Student: An arginine near the N-terminus of the target, the transcription antitermination protein NusB from Ferrovum, lies against two aspartates of a 74-residue minibinder. What surrounds it?

The target sequence is MKSARRLAREGVVQGLYSWQMTGDTMAHISQHILSQNHMARADMPLMKSYLQGIHDAIEELNVFVAPYLDRDLDSVSPIEKSILWLAAYELRHSLDTPFRVIINEAVEIAKSFGATDGHKYINGVIDKMALDVRPKEVKLIKG

The starting binder is QEEKIKELFESYHDDLEILFKVLKKRLKKGKITYKEFREILKEALYNFFKKNGVKVSEKRLNELFEKVLNHFEQ

Computed backbone of the complex, before any changes:
């Protein structure tokens, strides 16, 4: 059974994908996602906070993510882009979320949305981002 | 403060469980030592309390950490 935070993160990725396709408001997107039966146990405050926070920070996140990609941001699939936005947002703005959790969740969500080959790409990008943003946390083991 | 700690643990429980499972897998594969496993998990707990404004002594942190370990190791 997926945790409430996993469901929230999946809802964030789904919402960012919908936003890319439709341009709808985060309020309407959140309402639609939370109306789905499988989302009943989701951490609703977390999902809403992340969706709005990512939307408000989108220009910052694009600037931050772009150097770590092997291609133009516009060439990254909408699902991969949504996952990278979530991971980048958590790395920079959710310091109580360990980077290993951020990576694990991003990879598992990528697999869940059918990005089979994309999960390795996502993992590699997030590893590079984490090293730069959280060098002390990443180096704790290698210390 | 005790009720705040309980609320924070309930909120953080899922991410902490994910971290535990990720590190346990790495431990089983020999990619980290048991000492490293414990240090990373304890640091995560410390950072979580620090981020949420809860001051815990090192002794209290060790007590809470051992409870977290027992909870997830069953």
């Amino acid at each position: 059974m997926k945790s409430a935070r996993r469901l929230a993160r999946e809802g964030v990725v789904q919402g960012l994908y919908s936003w890319q396709m439709t341009g709808d408001t985060m309020a309407h997107i959140s309402q639609h996602i939370l109306s789905q039966n499988h989302m009943a146990r989701a951490d609703m405050p977390l999902m809403k906070s992340y969706l709005q926070g990512i939307h408000d920070a989108i220009e910052e996140l694009n600037v931050f993510v772009a150097p770590y990609l092997d291609r133009d941001l516009d060439s990254v699939s909408p699902i991969e882009k949504s996952i990278l936005w979530l991971a980048a947002y958590e790395l920079r703005h959710s310091l109580d979320t360990p980077f290993r959790v951020i990576i694990n969740e991003a990879v598992e969500i990528a697999k869940s949305f059918g990005a089979t080959d994309g999960h390795k790409y996502i993992n590699g990008v997030i590893d590079k981002m984490a090293l730069d943003v959280r060098p002390k946390e990443v180096k704790l083991i290698k210390g | 403060q005790e009720e705040k700690i309980k609320e924070l643990f309930e909120s953080y429980h899922d991410d902490l469980e994910i971290l535990f499972k990720v590190l346990k897998k790495r431990l089983k594969k020999g990619k980290i030592t048991y000492k490293e496993f414990r240090e990373i998990l304890k640091e995560a707990l410390y950072n979580f309390f620090k981020k949420n404004g809860v001051k815990v002594s090192e002794k209290r942190l060790n007590e809470l950490f051992e409870k977290v370990l027992n909870h997830f190791e069953q």

Tutor: That is target R5, which joins target R9 in salt bridges to binder D15. The binder's first helix also covers target P98, R100, V101 and N104, while its second reaches target D96, L140 and I141. All structures and outcomes here are predictions, with no measured affinities behind them.

Student: Binder D15 also rests on target V101. What does D15E do?

Tutor: The modelled interface deteriorates, and no reliable pose emerges. Glutamate keeps the charge, so perhaps its extra length fits poorly in this arrangement.

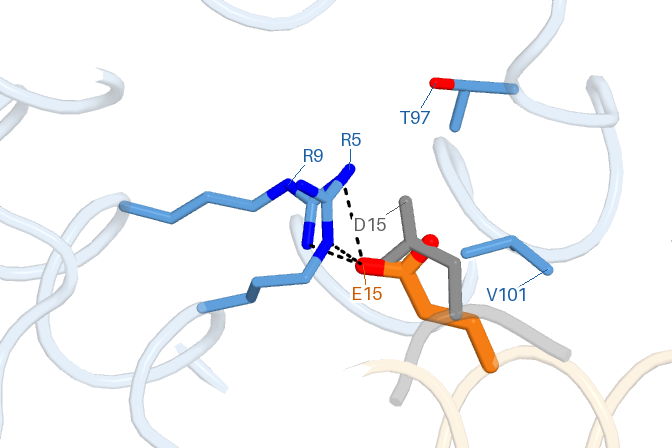
D15E is shown near target R5, R9 and V101, with the old side chain gray, the new one orange and target residues blue. Dashes in these pictures mark polar contacts in a single prediction; the description keeps to bonds found in a majority of the models.

Student: And D15F, trading those salt bridges for an aromatic ring?

Tutor: That edit is predicted to be harmful. The binder's placement becomes uncertain, plausibly because two target arginines lose their acidic partner.

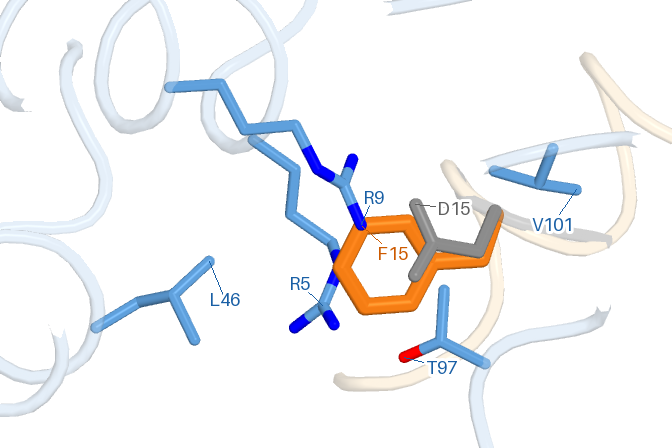
D15F is laid onto the earlier pose beside target R5, R9 and V101.

Student: Binder L19, in the first helix, lies against target P98 and R100. How does L19Y fare?

Tutor: The modelled interface deteriorates, so the start remains the running best. There is no trustworthy pose to inspect, but tyrosine may be too bulky here.

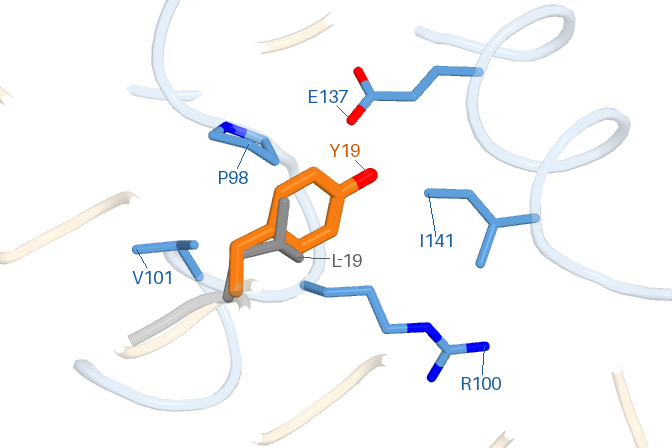
L19Y appears with target P98, R100 and I141.

Student: The next candidate combines D15E, at the arginine pair, with V22Y, whose valine touches target N104. What happens?

Tutor: The modelled interface improves, making this the running best. The pose shifts: binder E15 holds both salt bridges, Y22 lies against target R100 and I141, and binder L23 also reaches that isoleucine. Binder Y12 moves its hydrogen bond from the target D96 backbone to R5, and binder D14 largely withdraws. Since D15E alone is unfavorable, the tyrosine probably drives the gain by spanning two parts of the site.

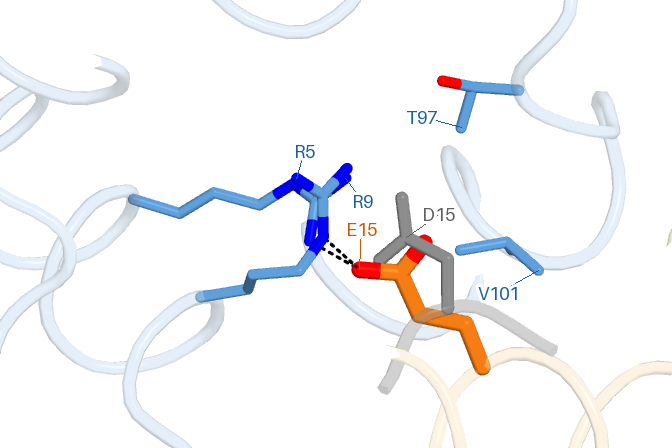
The D15E edit is shown among target R5, R9, T97 and V101.

Student: With binder E15 now bridging target R5 and R9, what about E15P?

Tutor: It is predicted to be very harmful, leaving no dependable pose. Proline removes the charge and tends to disrupt helices, and either effect could matter.

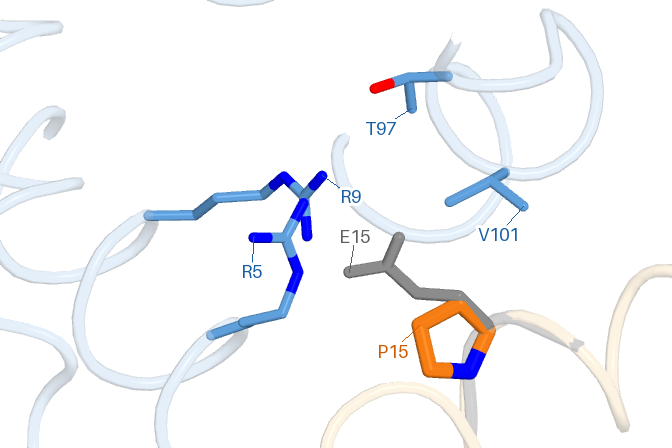
E15P is overlaid on the earlier pose near target R5, R9 and V101.

Student: Binder I18 sits on target V101 and N104. Does I18F change anything?

Tutor: It is predicted to be harmless but offers no clear gain, so I18 stays. The ring adds target R100 to those neighbors, and hydrogen bonds form to target S3, while binder E15, L23 and I40 each lose some packing. These changes may cancel out.

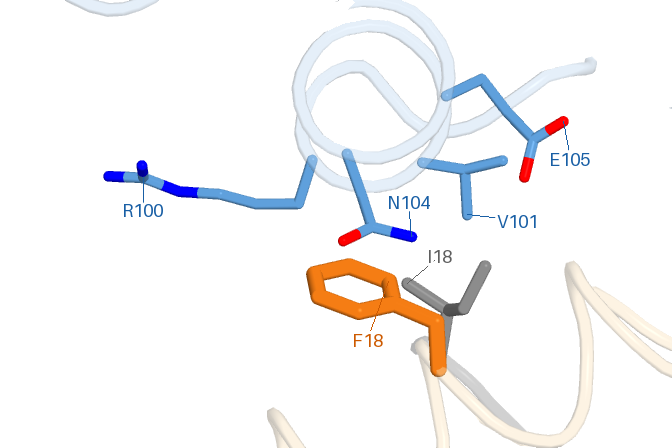
I18F is drawn with target R100, V101 and N104.

Student: Suppose I18F comes with L19V, shortening the leucine that touches target P98?

Tutor: The modelled interface deteriorates sharply, and the binder cannot be placed with confidence. Since I18F alone is tolerated, suspicion falls on valine, with its shorter reach and weaker helix preference, or on the combination.

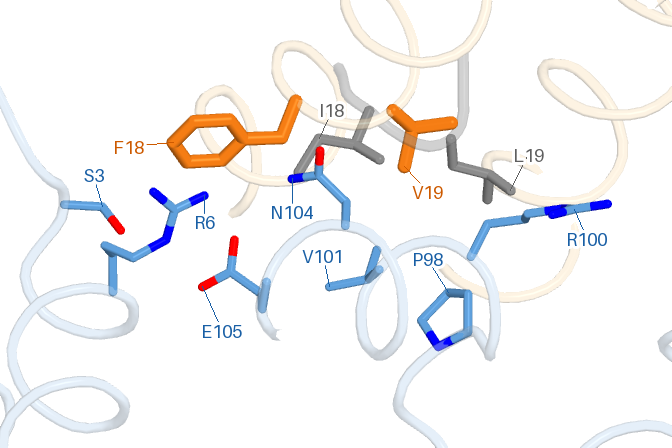
I18F and L19V appear near target P98, R100, V101 and N104.

Student: Binder D14 now only grazes target S3. What comes of D14A?

Tutor: The modelled interface holds steady, and the edit is not carried forward. Alanine grazes the same serine, suggesting that this side chain contributes little. Binder Y12 loses its hydrogen bond to target R5 at no evident cost.

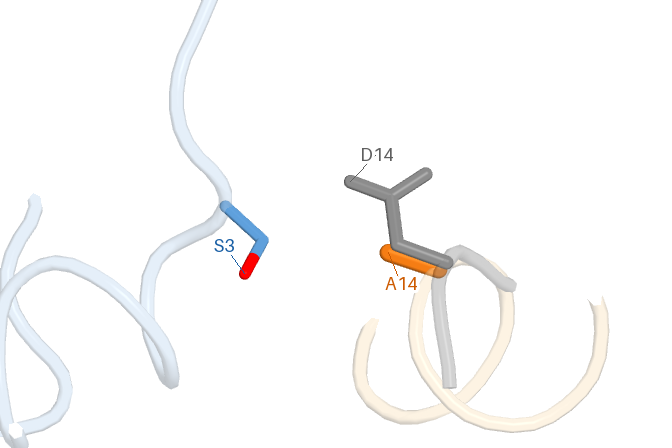
D14A is shown beside target S3.

Student: In the second helix, binder K51 makes a salt bridge with target D96 and a hydrogen bond to S94, and lies near target R5. How about K51Y?

Tutor: The modelled interface improves greatly, and this candidate becomes the running best. Tyrosine settles against target L95 and D96, and binder Y12 gains a hydrogen bond to that aspartate. Covering the loop and removing repulsion from target R5 probably outweigh the lost salt bridge.

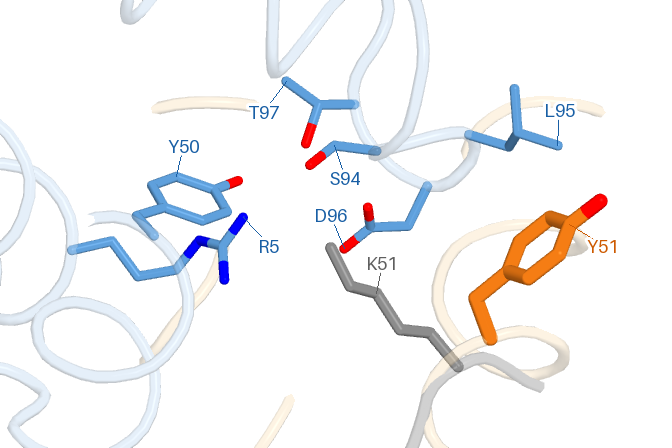
K51Y is drawn with target R5, S94, L95 and D96.

Student: Binder Y22 contacts target R100 and I141, while binder R26 hydrogen-bonds to the backbone of target I141 and K142. What do Y22E and R26Q do together?

Tutor: The pair is predicted to be harmful. Glutamate scarcely reaches target R100, and glutamine touches target I141 without the backbone bonds. Either loss could be responsible, and this candidate cannot separate them.

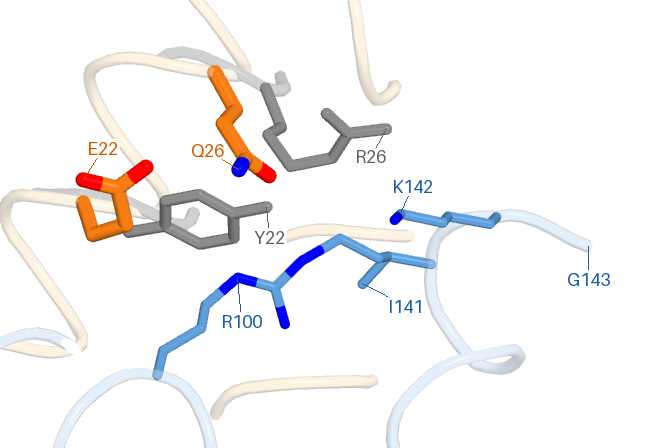
Y22E and R26Q appear with target R100, I141 and K142.

Student: Binder L23 leans on target I141 from the first helix. What follows from L23A?

Tutor: It is predicted to be helpful and joins the running best. Alanine has no consistent target contact, but binder E39 now meets target L140, and binder N52 hydrogen-bonds to target D96. A smaller side chain may let its neighbors settle, though the contacts give no direct explanation.

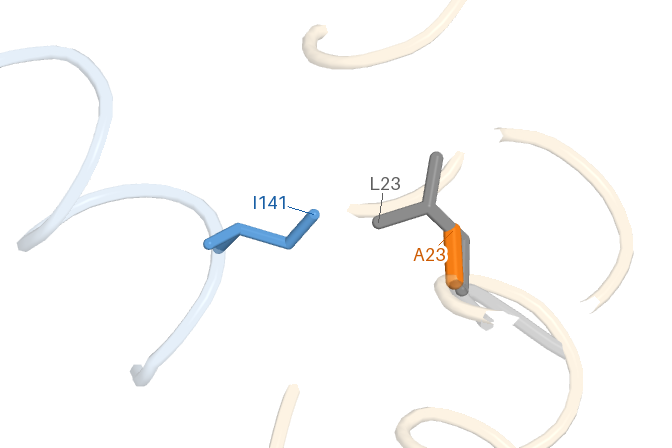
L23A is shown next to target I141.

Student: What if E15L replaces the partner of target R5 and R9, while E39D shortens the side chain on target L140?

Tutor: The modelled interface deteriorates severely, with no credible pose. Losing the salt bridges is the likelier cause, given the other uncharged replacements at binder position 15, but E39D may contribute.

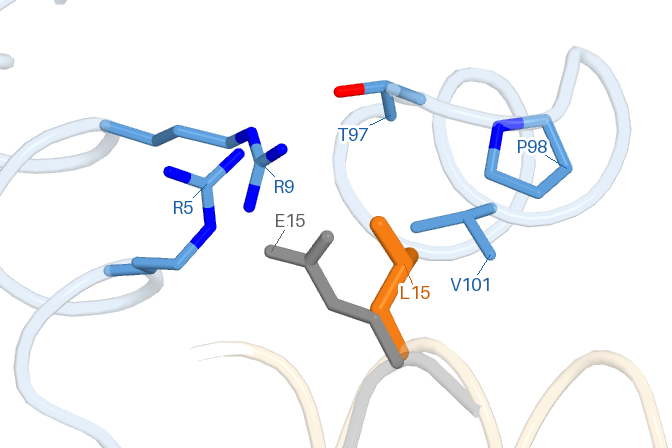
E15L is superimposed on the earlier pose near target R5, R9 and V101.

Student: Binder L19 still rests on target P98. How does L19Y behave in the present running best?

Tutor: Again it is predicted to be harmful. This time the ring can be placed, touching target P98, R100 and I141, but binder D14 and E39 lose their contacts with target S3 and L140, respectively. The added bulk may push other parts of the interface apart.

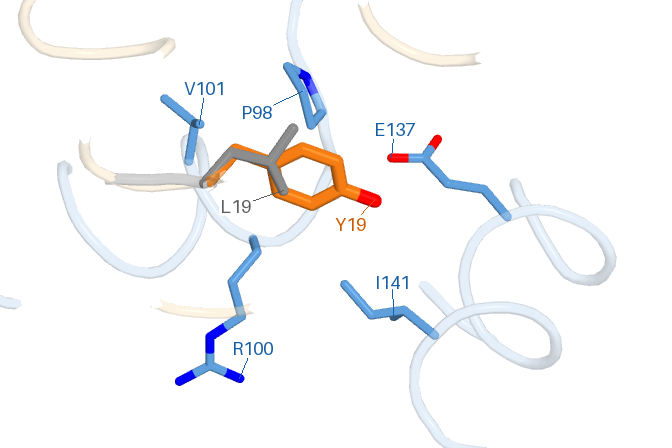
L19Y is drawn among target P98, R100, V101 and I141.

Student: And L19E, putting an acid by that proline, with target R100 nearby?

Tutor: Here the modelled interface deteriorates drastically, and no convincing pose remains. Burying a charge against proline probably costs more than the nearby arginine could repay.

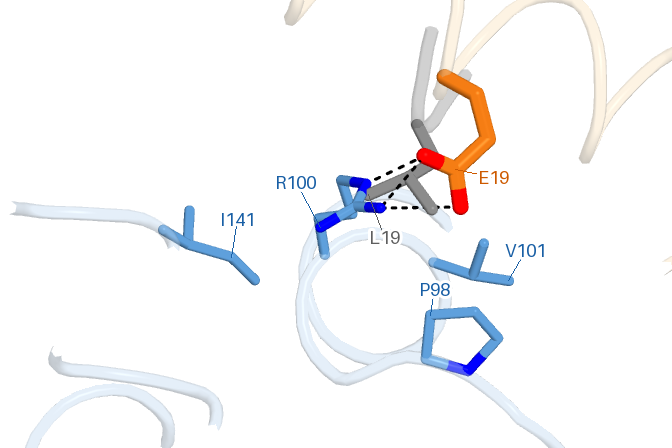
L19E appears beside target P98 and R100.

Student: Binder I40, in the second helix, contacts target L140 and I141. What about its isomer, through I40L?

Tutor: The swap is predicted to be harmful. Leucine touches the same pair, and binder D14 loses contact with target S3. Side-chain shape may matter, but these contacts do not really explain the result.

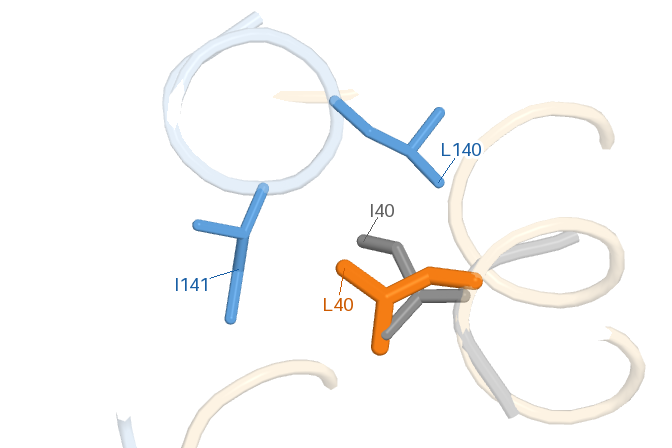
I40L is shown with target L140 and I141.

Student: Binder R26 still bonds to the backbone of target I141 and K142. What is the effect of R26D?

Tutor: The modelled interface deteriorates greatly. Aspartate only brushes target R100 and I141, and despite some new packing elsewhere, binder Y22 loses target I141 and binder E39 loses target L140. A short acid cannot donate hydrogen bonds to backbone carbonyls, which likely explains much of the damage.

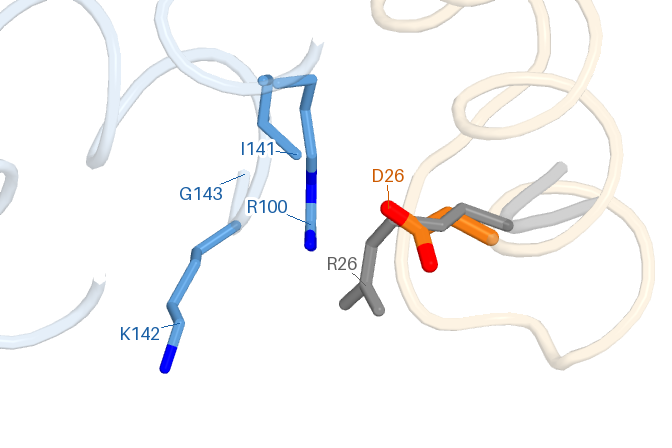
R26D is drawn near target R100, I141, K142 and G143.

Student: How does R26I compare, offering that same stretch a hydrophobic side chain?

Tutor: It too is predicted to be very harmful. Isoleucine hardly contacts target I141 and makes neither backbone bond. Since no negative charge is introduced, losing arginine's reach and hydrogen bonds looks like the shared problem.

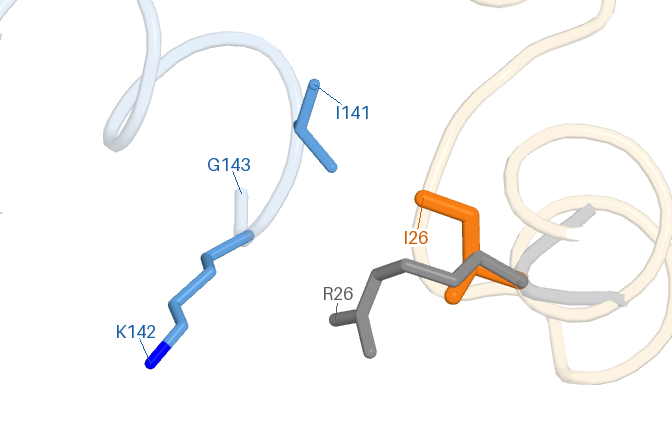
R26I appears with target I141, K142 and G143.

Student: Binder F48, in the second helix, lies against target D96 and P98. What does F48I bring?

Tutor: The modelled interface improves, and the edit is kept in the running best. Isoleucine only skims target D96, and binder N52 loses its hydrogen bond there, so the contacts do not account for the gain. The smaller residue might fit better within the binder.

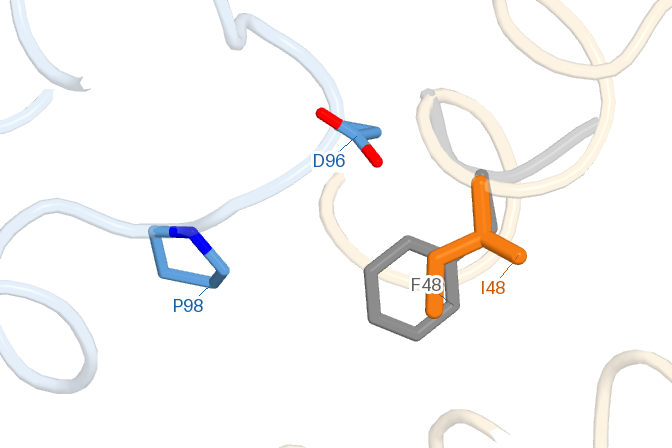
F48I is shown beside target D96 and P98.

Student: Binder Y22 spans target R100 and I141. What happens with Y22W?

Tutor: Tryptophan is predicted to be harmful. It keeps both neighbors, but packing is lost between binder R26 and target K142, and between binder E36 and target L140. The larger ring may hold the target's C-terminal end slightly away.

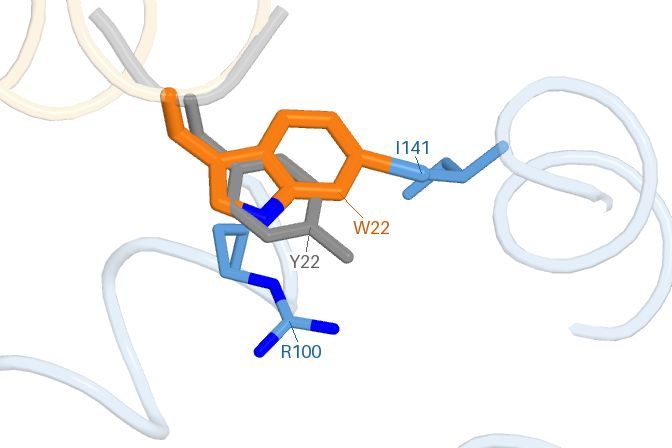
Y22W is drawn with target R100 and I141.

Student: Which candidate is best overall?

Tutor: The one carrying D15E, V22Y, L23A, F48I and K51Y. Its modelled interface improves greatly on the start and is predicted with confidence.

Its sequence is QEEKIKELFESYHDELEILFKYAKKRLKKGKITYKEFREILKEALYNIFKYNGVKVSEKRLNELFEKVLNHFEQ

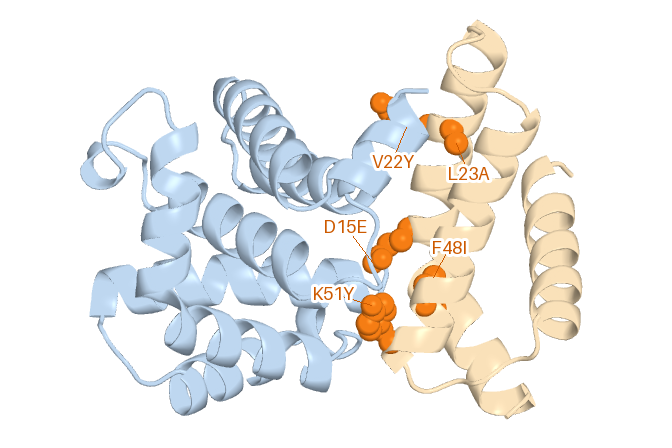
The final complex shows the target in pale blue and the binder in pale orange, with side chains that differ from the start as orange spheres.

Student: So what does this target want from a binder?

Tutor: Along the first helix, the predictions favor an acid at binder position 15 for target R5 and R9, and arginine at 26 for the backbone of target I141 and K142. Between them, they favor isoleucine or phenylalanine at 18 over target V101 and N104, leucine at 19 on target P98, and tyrosine at 22 across target R100 and I141. Binder Y12 hydrogen-bonds to target R5 and D96, though no edit tests it.

On the second helix, they favor isoleucine at 40 against target L140 and I141, and tyrosine over lysine at 51 against target L95 and D96. Smaller side chains suit binder positions 23 and 48, even at the cost of direct contact. The predictions argue against removing the acid at 15 or the arginine at 26, changing the size or charge of the leucine at 19, and enlarging the ring at 22.